The surface covered by the binder combines a helix, a neighboring strand edge and the loops beside them. It belongs to a universal stress protein from Dehalococcoidia, and the chain shown may be one domain of it. The binder is a 75-residue minibinder. Every structure and every verdict on binding below was computed; none was measured at the bench.

Target sequence: MVEKILVPMDGSRKSLKALSYAIDAAKCFNGSIVILRVITLSMLEMAWNSPSSGGPIIKQDFLKEADRRDKRTISRVRKYLRDKLKAVTDNGLEGSFRVMVGDPADSIKQCCQEEKIDLIVMNANNRGWLKRAILGSVTDEILRTSSVPVLVLRPGRK

Starting binder sequence: SPEERFLRAFREEARRLAPEGFSLRPLDEDRVYLELSGLAILILSPFPRDERAVRKLREYAALAKVIHEAQERRR

In the starting model, the binder's strand 3 ran along the target's edge strand, with backbone hydrogen bonds from Ile41 to the target's Val152 and from Ile43 to Val150. The binder's helix 2 lay over the target's helix, where Leu63, Val66 and Ile67 met Tyr21, Ala25, Cys28 and Phe29. Charge pairs sat toward the edges: binder Glu35 with target Arg154, and binder Arg74 with target Asp24. This design was the first baseline.

## Ala40 to Asp, Glu59 to Ile

This variant carried mutations in strand 3 and helix 2, and was predicted to leave binding much as it was. Ala40 had only grazed the target's Arg154; Asp40 made light contact with Tyr21, Arg154 and Arg157. Glu59 had rested on Met1, while Ile59 touched nothing consistently. The pose shifted, costing the backbone hydrogen bonds of Ile41 and Ile43. Asp's negative charge near two arginines may have offset some of that loss. The baseline stayed.

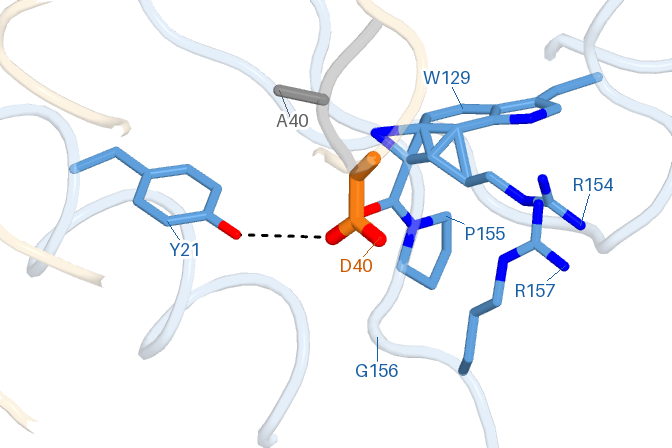
Ala40 to Asp, with the old side chain in gray, the new one in orange and target residues including Tyr21, Arg154 and Arg157 in blue. In every panel, a dashed line is a polar contact in that particular model; only those that persist from model to model count as bonds in the text.

## Tyr33 to Phe, Leu39 to Glu, Ile67 to Trp

Taken together, these three mutations were predicted neither to boost nor to diminish binding appreciably. Phe33 moved from the target's Trp129 to Leu130. Glu39 formed a salt bridge with Lys17 and a hydrogen bond to Tyr21, as its charge would allow. Trp67 spread over Tyr21, Ala25, Phe29 and Leu151. Against these gains, binder Pro46 let go of Ser147 and Ala70 of Asp24, which may be why the balance was even. The baseline stayed.

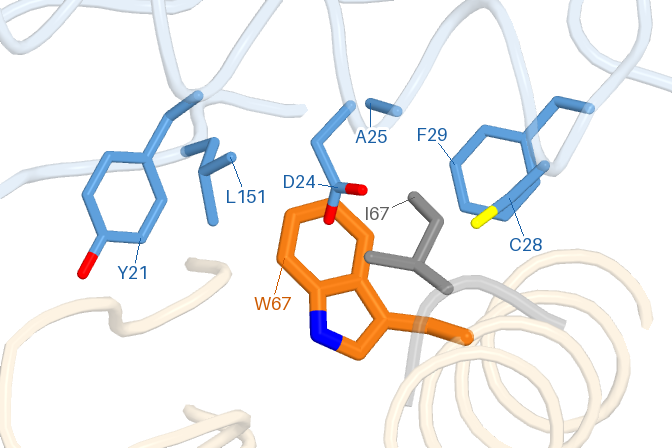
Ile67 to Trp, shown with the target's Tyr21, Ala25, Phe29 and Leu151.

## Ile41 to Val, Ser45 to Asn, Leu63 to Met

This variant was predicted to boost binding, and it became the new baseline. Val41 kept all of Ile41's contacts: Trp129, Arg154 and the backbone bond to Val152. The side chain at 45 switched its hydrogen bond from the backbone of Leu143 to that of Ser146. Met63 still met Phe29 but exchanged Ala25 for Leu119. Elsewhere, Leu39 gained a backbone hydrogen bond with Arg154, and Ala40 settled against Leu153. The three mutations came together, so none can be credited alone.

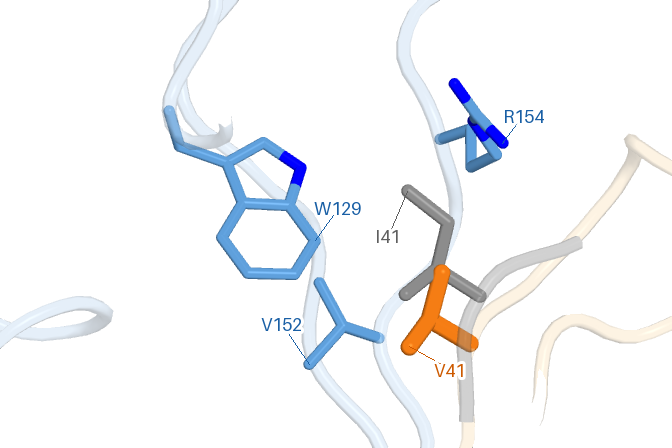
Ile41 to Val, beside the target's Trp129, Val152 and Arg154.

## Arg31 to Leu, Gln71 to Asp

Predicted binding was essentially unchanged by this pair. Arg31 had hydrogen-bonded to the backbone of the target's Leu143; Leu31 merely brushed Leu143 and Arg144. Gln71 had lain against Tyr21 and hydrogen-bonded to Asp24, whereas Asp71 bonded to Tyr21 instead. Two negative side chains would be expected to repel, which may explain the loss of the Asp24 bond. Ala40 gained contact with Leu151, and the baseline stayed.

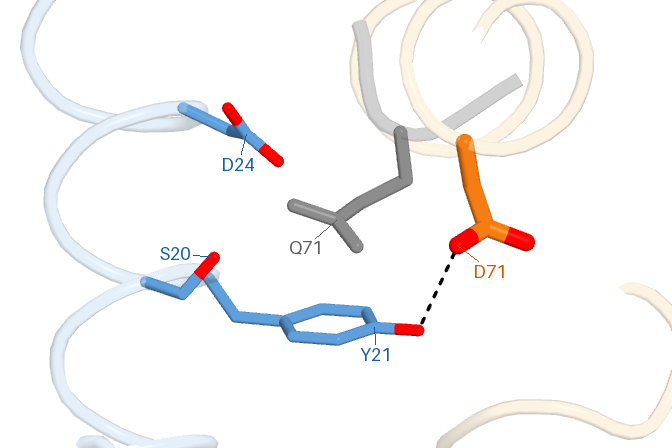
Gln71 to Asp, near the target's Ser20, Tyr21 and Asp24.

## Ile67 to Tyr

This single mutation was predicted to diminish binding. Ile67 had nestled against the target's Tyr21 and Ala25, but the model could not place Tyr67 reliably. Size alone is a poor explanation, because the still larger Trp67 had been tolerated, albeit in company with two other mutations. The contacts do not settle the matter. The baseline stayed.

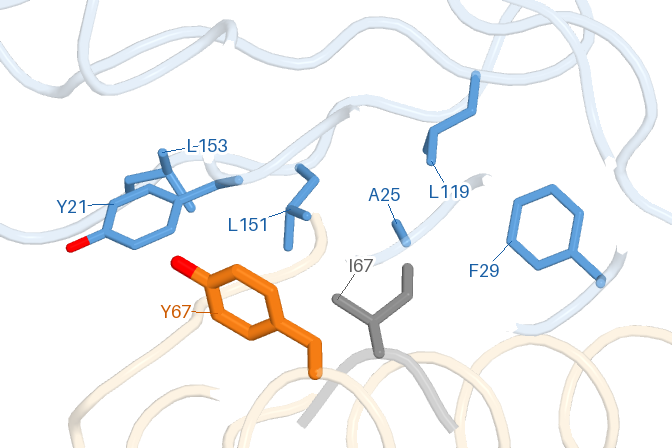
Ile67 to Tyr, facing target residues including Tyr21, Ala25 and Phe29.

## Arg31 to Glu, Gly38 to Trp, Tyr60 to Trp

With these three mutations, the variant was predicted to diminish binding. In the baseline, Arg31 hydrogen-bonded to the backbone of Leu143, Gly38 skimmed Arg154, and Tyr60 lay against Pro149. None of the replacements could be positioned with confidence, so there are no new contacts to interpret. Two of the changes added large aromatic rings, which may have been hard to accommodate, but the blame cannot be divided. The baseline stayed.

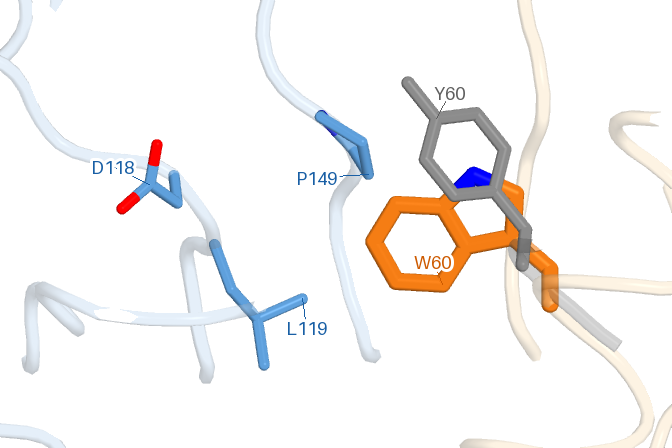
Tyr60 to Trp, near the target's Asp118, Leu119 and Pro149.

## Arg73 to Gln

Exchanging this charged helix residue for a neutral one was predicted to make little difference to binding. Neither Arg73 nor Gln73 held a lasting contact with the target, which fits the result. Small changes did appear elsewhere: Leu39 lost its backbone hydrogen bond with Arg154, Ala40 left Leu153, and binder Arg75 came near the like-charged Arg157. The baseline stayed.

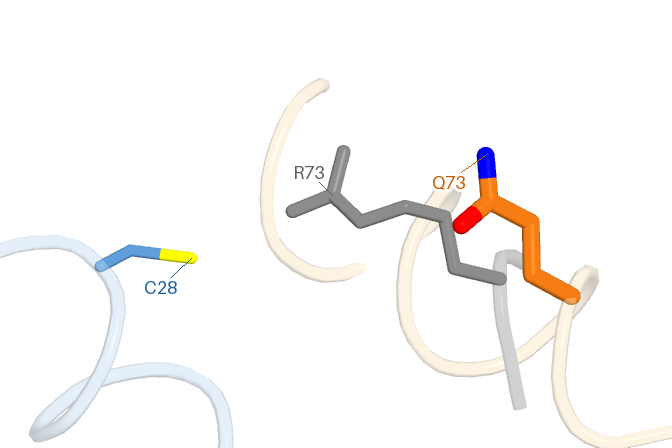
Arg73 to Gln, with the target's Cys28 shown for reference.

## Ile67 to Val

This lone mutation was predicted to boost binding, so Val67 joined the baseline. It kept Ile67's contacts with the target's Tyr21 and Ala25 and added Asp24. Met63 also reached Cys28, and Arg31 gained a hydrogen bond to the backbone of Arg144, while Ala40 lost Leu153. The smaller nonpolar side chain probably suits this tight stretch of helix better.

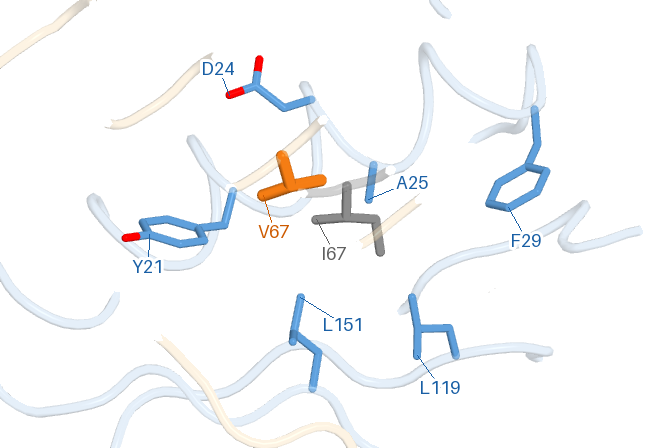
Ile67 to Val, against target residues including Tyr21, Asp24 and Ala25.

## Leu39 to Thr, Ala40 to Leu

This neighboring pair was predicted to boost binding, and both mutations were carried forward. Thr39 gave up Leu39's contact with the target's Tyr21 but kept the backbone hydrogen bond with Arg154. Leu40 took over at Tyr21 and also covered Leu151, where Ala40 had made only passing contact. Val41 gained contact with Arg154. The larger nonpolar side chain at 40 may account for part of the gain, though the two changes were not separated.

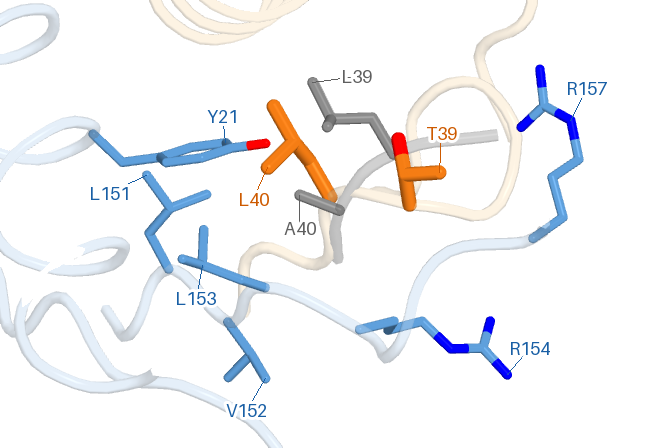
Leu39 to Thr and Ala40 to Leu, near target residues including Tyr21, Leu151 and Arg154.

## Leu36 to Ile, Glu59 to Val

Here too the variant was predicted to boost binding, and it replaced the baseline. Ile36 touched Leu151 lightly, where Leu36 had touched nothing. Position 59 moved from Met1 to Phe29, a nonpolar neighbor that plausibly suits Val better than charged Glu. Tyr60 gained contact with Leu119 and a hydrogen bond to the backbone of Asp118, and the backbone of Gly38 bonded to Arg127. The shares of the two mutations remain unknown.

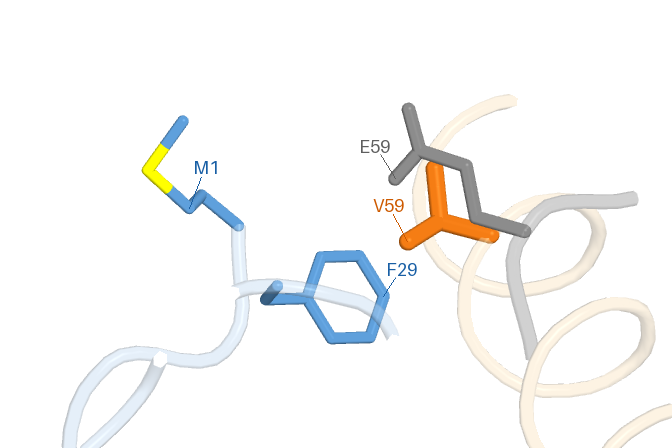
Glu59 to Val, shown with the target's Met1 and Phe29.

## Ile43 to Val, Pro46 to Glu, Ala64 to Gly, Val66 to Thr

This four-mutation variant was predicted to boost binding and became the baseline. Val43 kept Trp129 and the backbone bond to Val150 but released Leu143. Glu46, like Pro46, had no lasting contact; Gly64 lost a faint touch on Leu151; Thr66 stayed against Cys28. The visible gain was at unchanged Asn45, which hydrogen-bonded to the backbone of Ser147 and lay against Ser147 and Val148. That may have helped, but no single mutation can be credited.

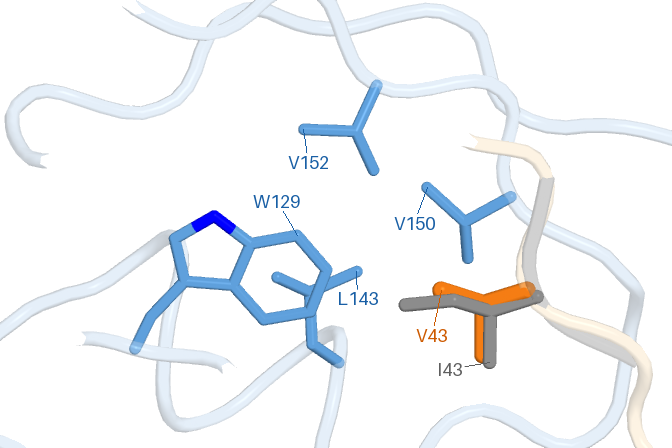
Ile43 to Val, beside target residues including Trp129, Leu143 and Val150.

## Thr39 to Ile, Val41 to Ile, Arg52 to Ala, Val67 to Ile

These four mutations together were predicted to diminish binding severely. Ile39 kept the backbone bond with Arg154, and Ile67 kept all of Val67's contacts. Ile41 exchanged Trp129 for Leu130. Position 52 touched nothing before or after. Gly38 lost its bond to Arg127, Asn45 its contact with Pro149, and Tyr60 its bond to the backbone of Asp118. Added bulk at three positions may have unsettled these neighbors, but the contacts hardly explain so large a drop. The baseline stayed.

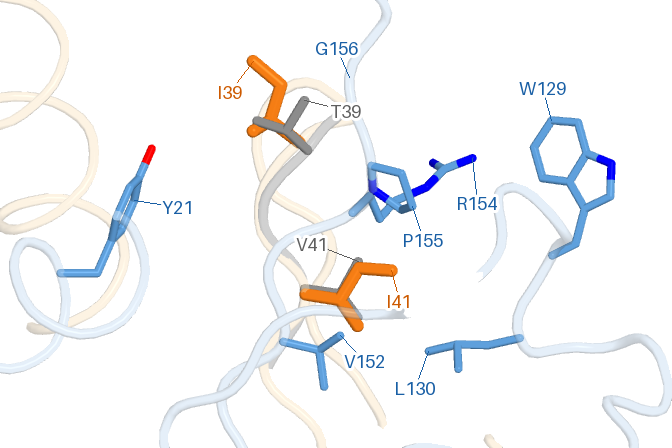
Thr39 to Ile and Val41 to Ile, near target residues including Trp129, Leu130 and Arg154.

## Thr39 to Asp, Leu40 to Glu, Met63 to Ala

A large loss of binding was predicted for this variant. Asp39 kept the backbone bond with Arg154. Glu40 stayed at Tyr21 but left Leu151 for Leu153, and Ala63 kept Cys28 and Phe29 while losing Ala25 and Leu119. Gly38 no longer bonded to Arg127, nor did Val41 touch Arg154. Replacing nonpolar surface with a charge at 40 and a stub at 63 probably contributed, in unknown proportions. The baseline stayed.

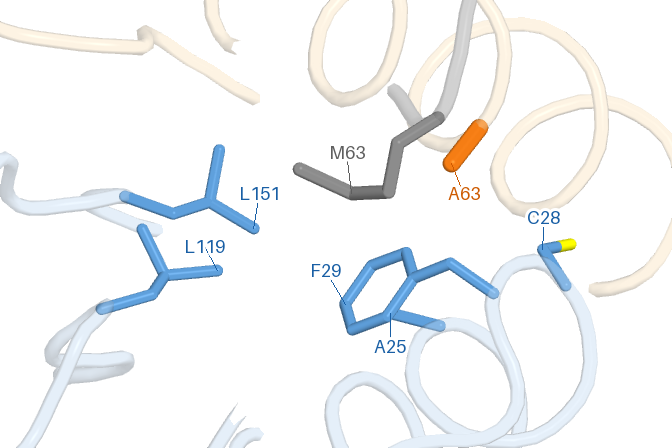
Met63 to Ala, against target residues including Ala25, Phe29 and Leu119.

## Leu27 to Ile, Arg31 to Lys

This conservative-looking pair was predicted to diminish binding. Leu27's faint touch on Leu130 disappeared. Arg31 had hydrogen-bonded to the backbone of Leu143 and Arg144; Lys31 only skimmed both residues. Since Lys keeps the positive charge, the lost hydrogen bonds are the likelier cause. Doubt remains, because Leu31 had earlier lost such a bond without a predicted penalty, alongside Asp71. The baseline stayed.

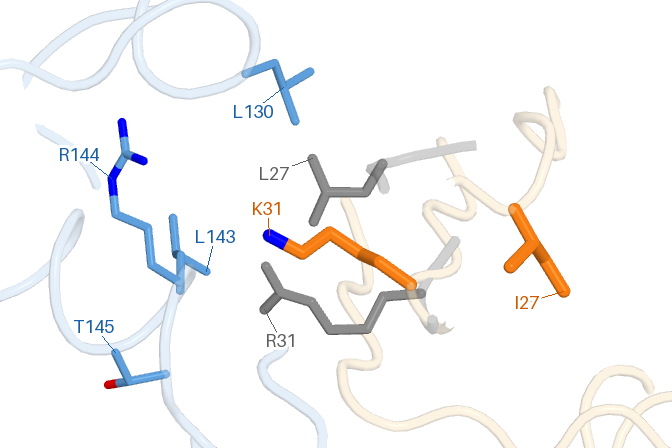
Leu27 to Ile and Arg31 to Lys, near target residues including Leu130, Leu143 and Arg144.

## Arg31 to Asn, Val41 to Ala

This pair, too, was predicted to diminish binding. Asn31 made no lasting contact, giving up Arg31's hydrogen bonds. Ala41 kept the backbone bond to Val152 but no longer covered Trp129 or Arg154, probably because its side chain is too small. Tyr33 gained a hydrogen bond to Arg154, while Asn45 lost Val148 and Pro149. The baseline stayed.

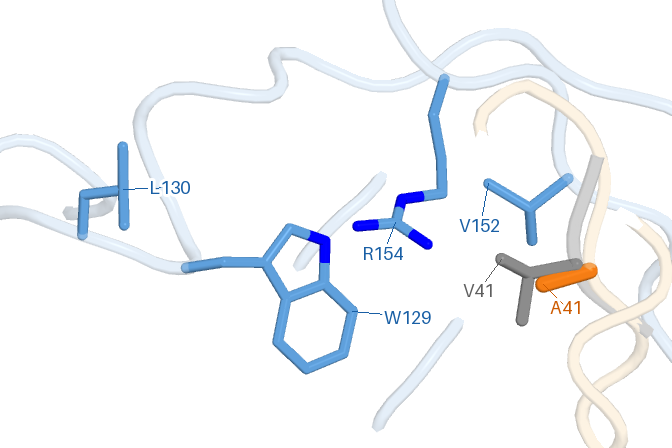
Val41 to Ala, beside target residues including Trp129, Val152 and Arg154.

## Leu44 to His, Met63 to Phe

Together these mutations were predicted to diminish binding greatly. Leu44 had rested on Pro149, and Met63 had touched Ala25, Cys28, Phe29 and Leu119. Neither His44 nor Phe63 could be placed reliably. Polar His is a doubtful substitute for Leu against Pro149, but the two effects cannot be separated. The baseline stayed.

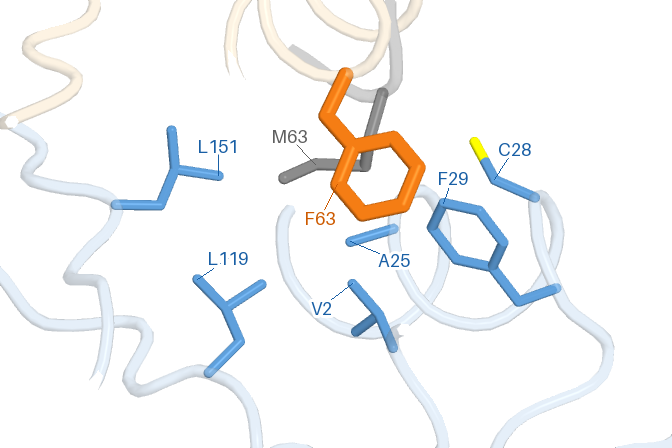
Met63 to Phe, laid onto the earlier design's pose near target residues including Cys28, Phe29 and Leu119.

## The best design and what the target wants

The best design was the variant that introduced Val43, Glu46, Gly64 and Thr66 on top of the earlier gains. Its predicted binding was far stronger than the starting design's.

Final binder sequence: SPEERFLRAFREEARRLAPEGFSLRPLDEDRVYLEISGTLVLVLNEFPRDERAVRKLRVYAAMGKTVHEAQERRR

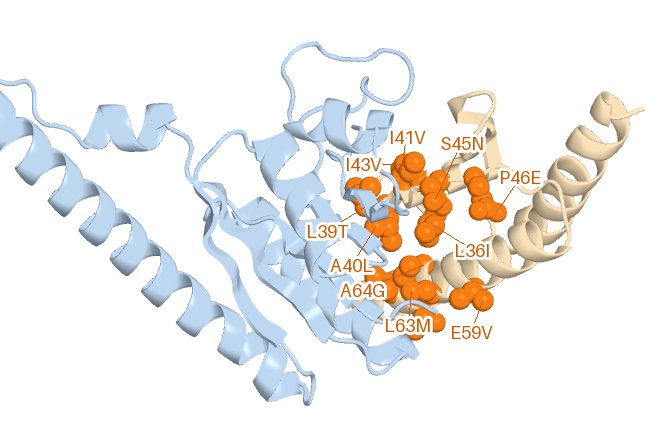
The whole final complex, with the target in pale blue, the binder in pale orange and the side chains changed from the start as orange spheres.

The predictions favor a nonpolar strand 3 and a closely fitted helix 2. Along the strand, they favor Leu at 40 over Tyr21 and Leu151, and Val at 41 and 43 against Trp129, with backbone bonds to Val152 and Val150. Ala or Ile at 41 appeared only in weaker combinations. Asn45 suits the loop from Ser147 to Pro149.

On the helix, position 67 has the clearest evidence: Val beat Ile, and Tyr was worse, each as a single change. Met63 fits the patch formed by Ala25, Cys28, Phe29 and Leu119; Ala and Phe there both belonged to much weaker variants, though never alone. A nonpolar residue at 59 can meet Phe29.

At the rim, Arg31 is worth keeping for its bonds to the backbone of Leu143 and Arg144, although Leu was once tolerated. Glu35 and Arg74 pair with Arg154 and Asp24. What the predictions advise against is charge at 40 in the matured design, extra bulk at 67, and large bundles of changes to contacts that already work.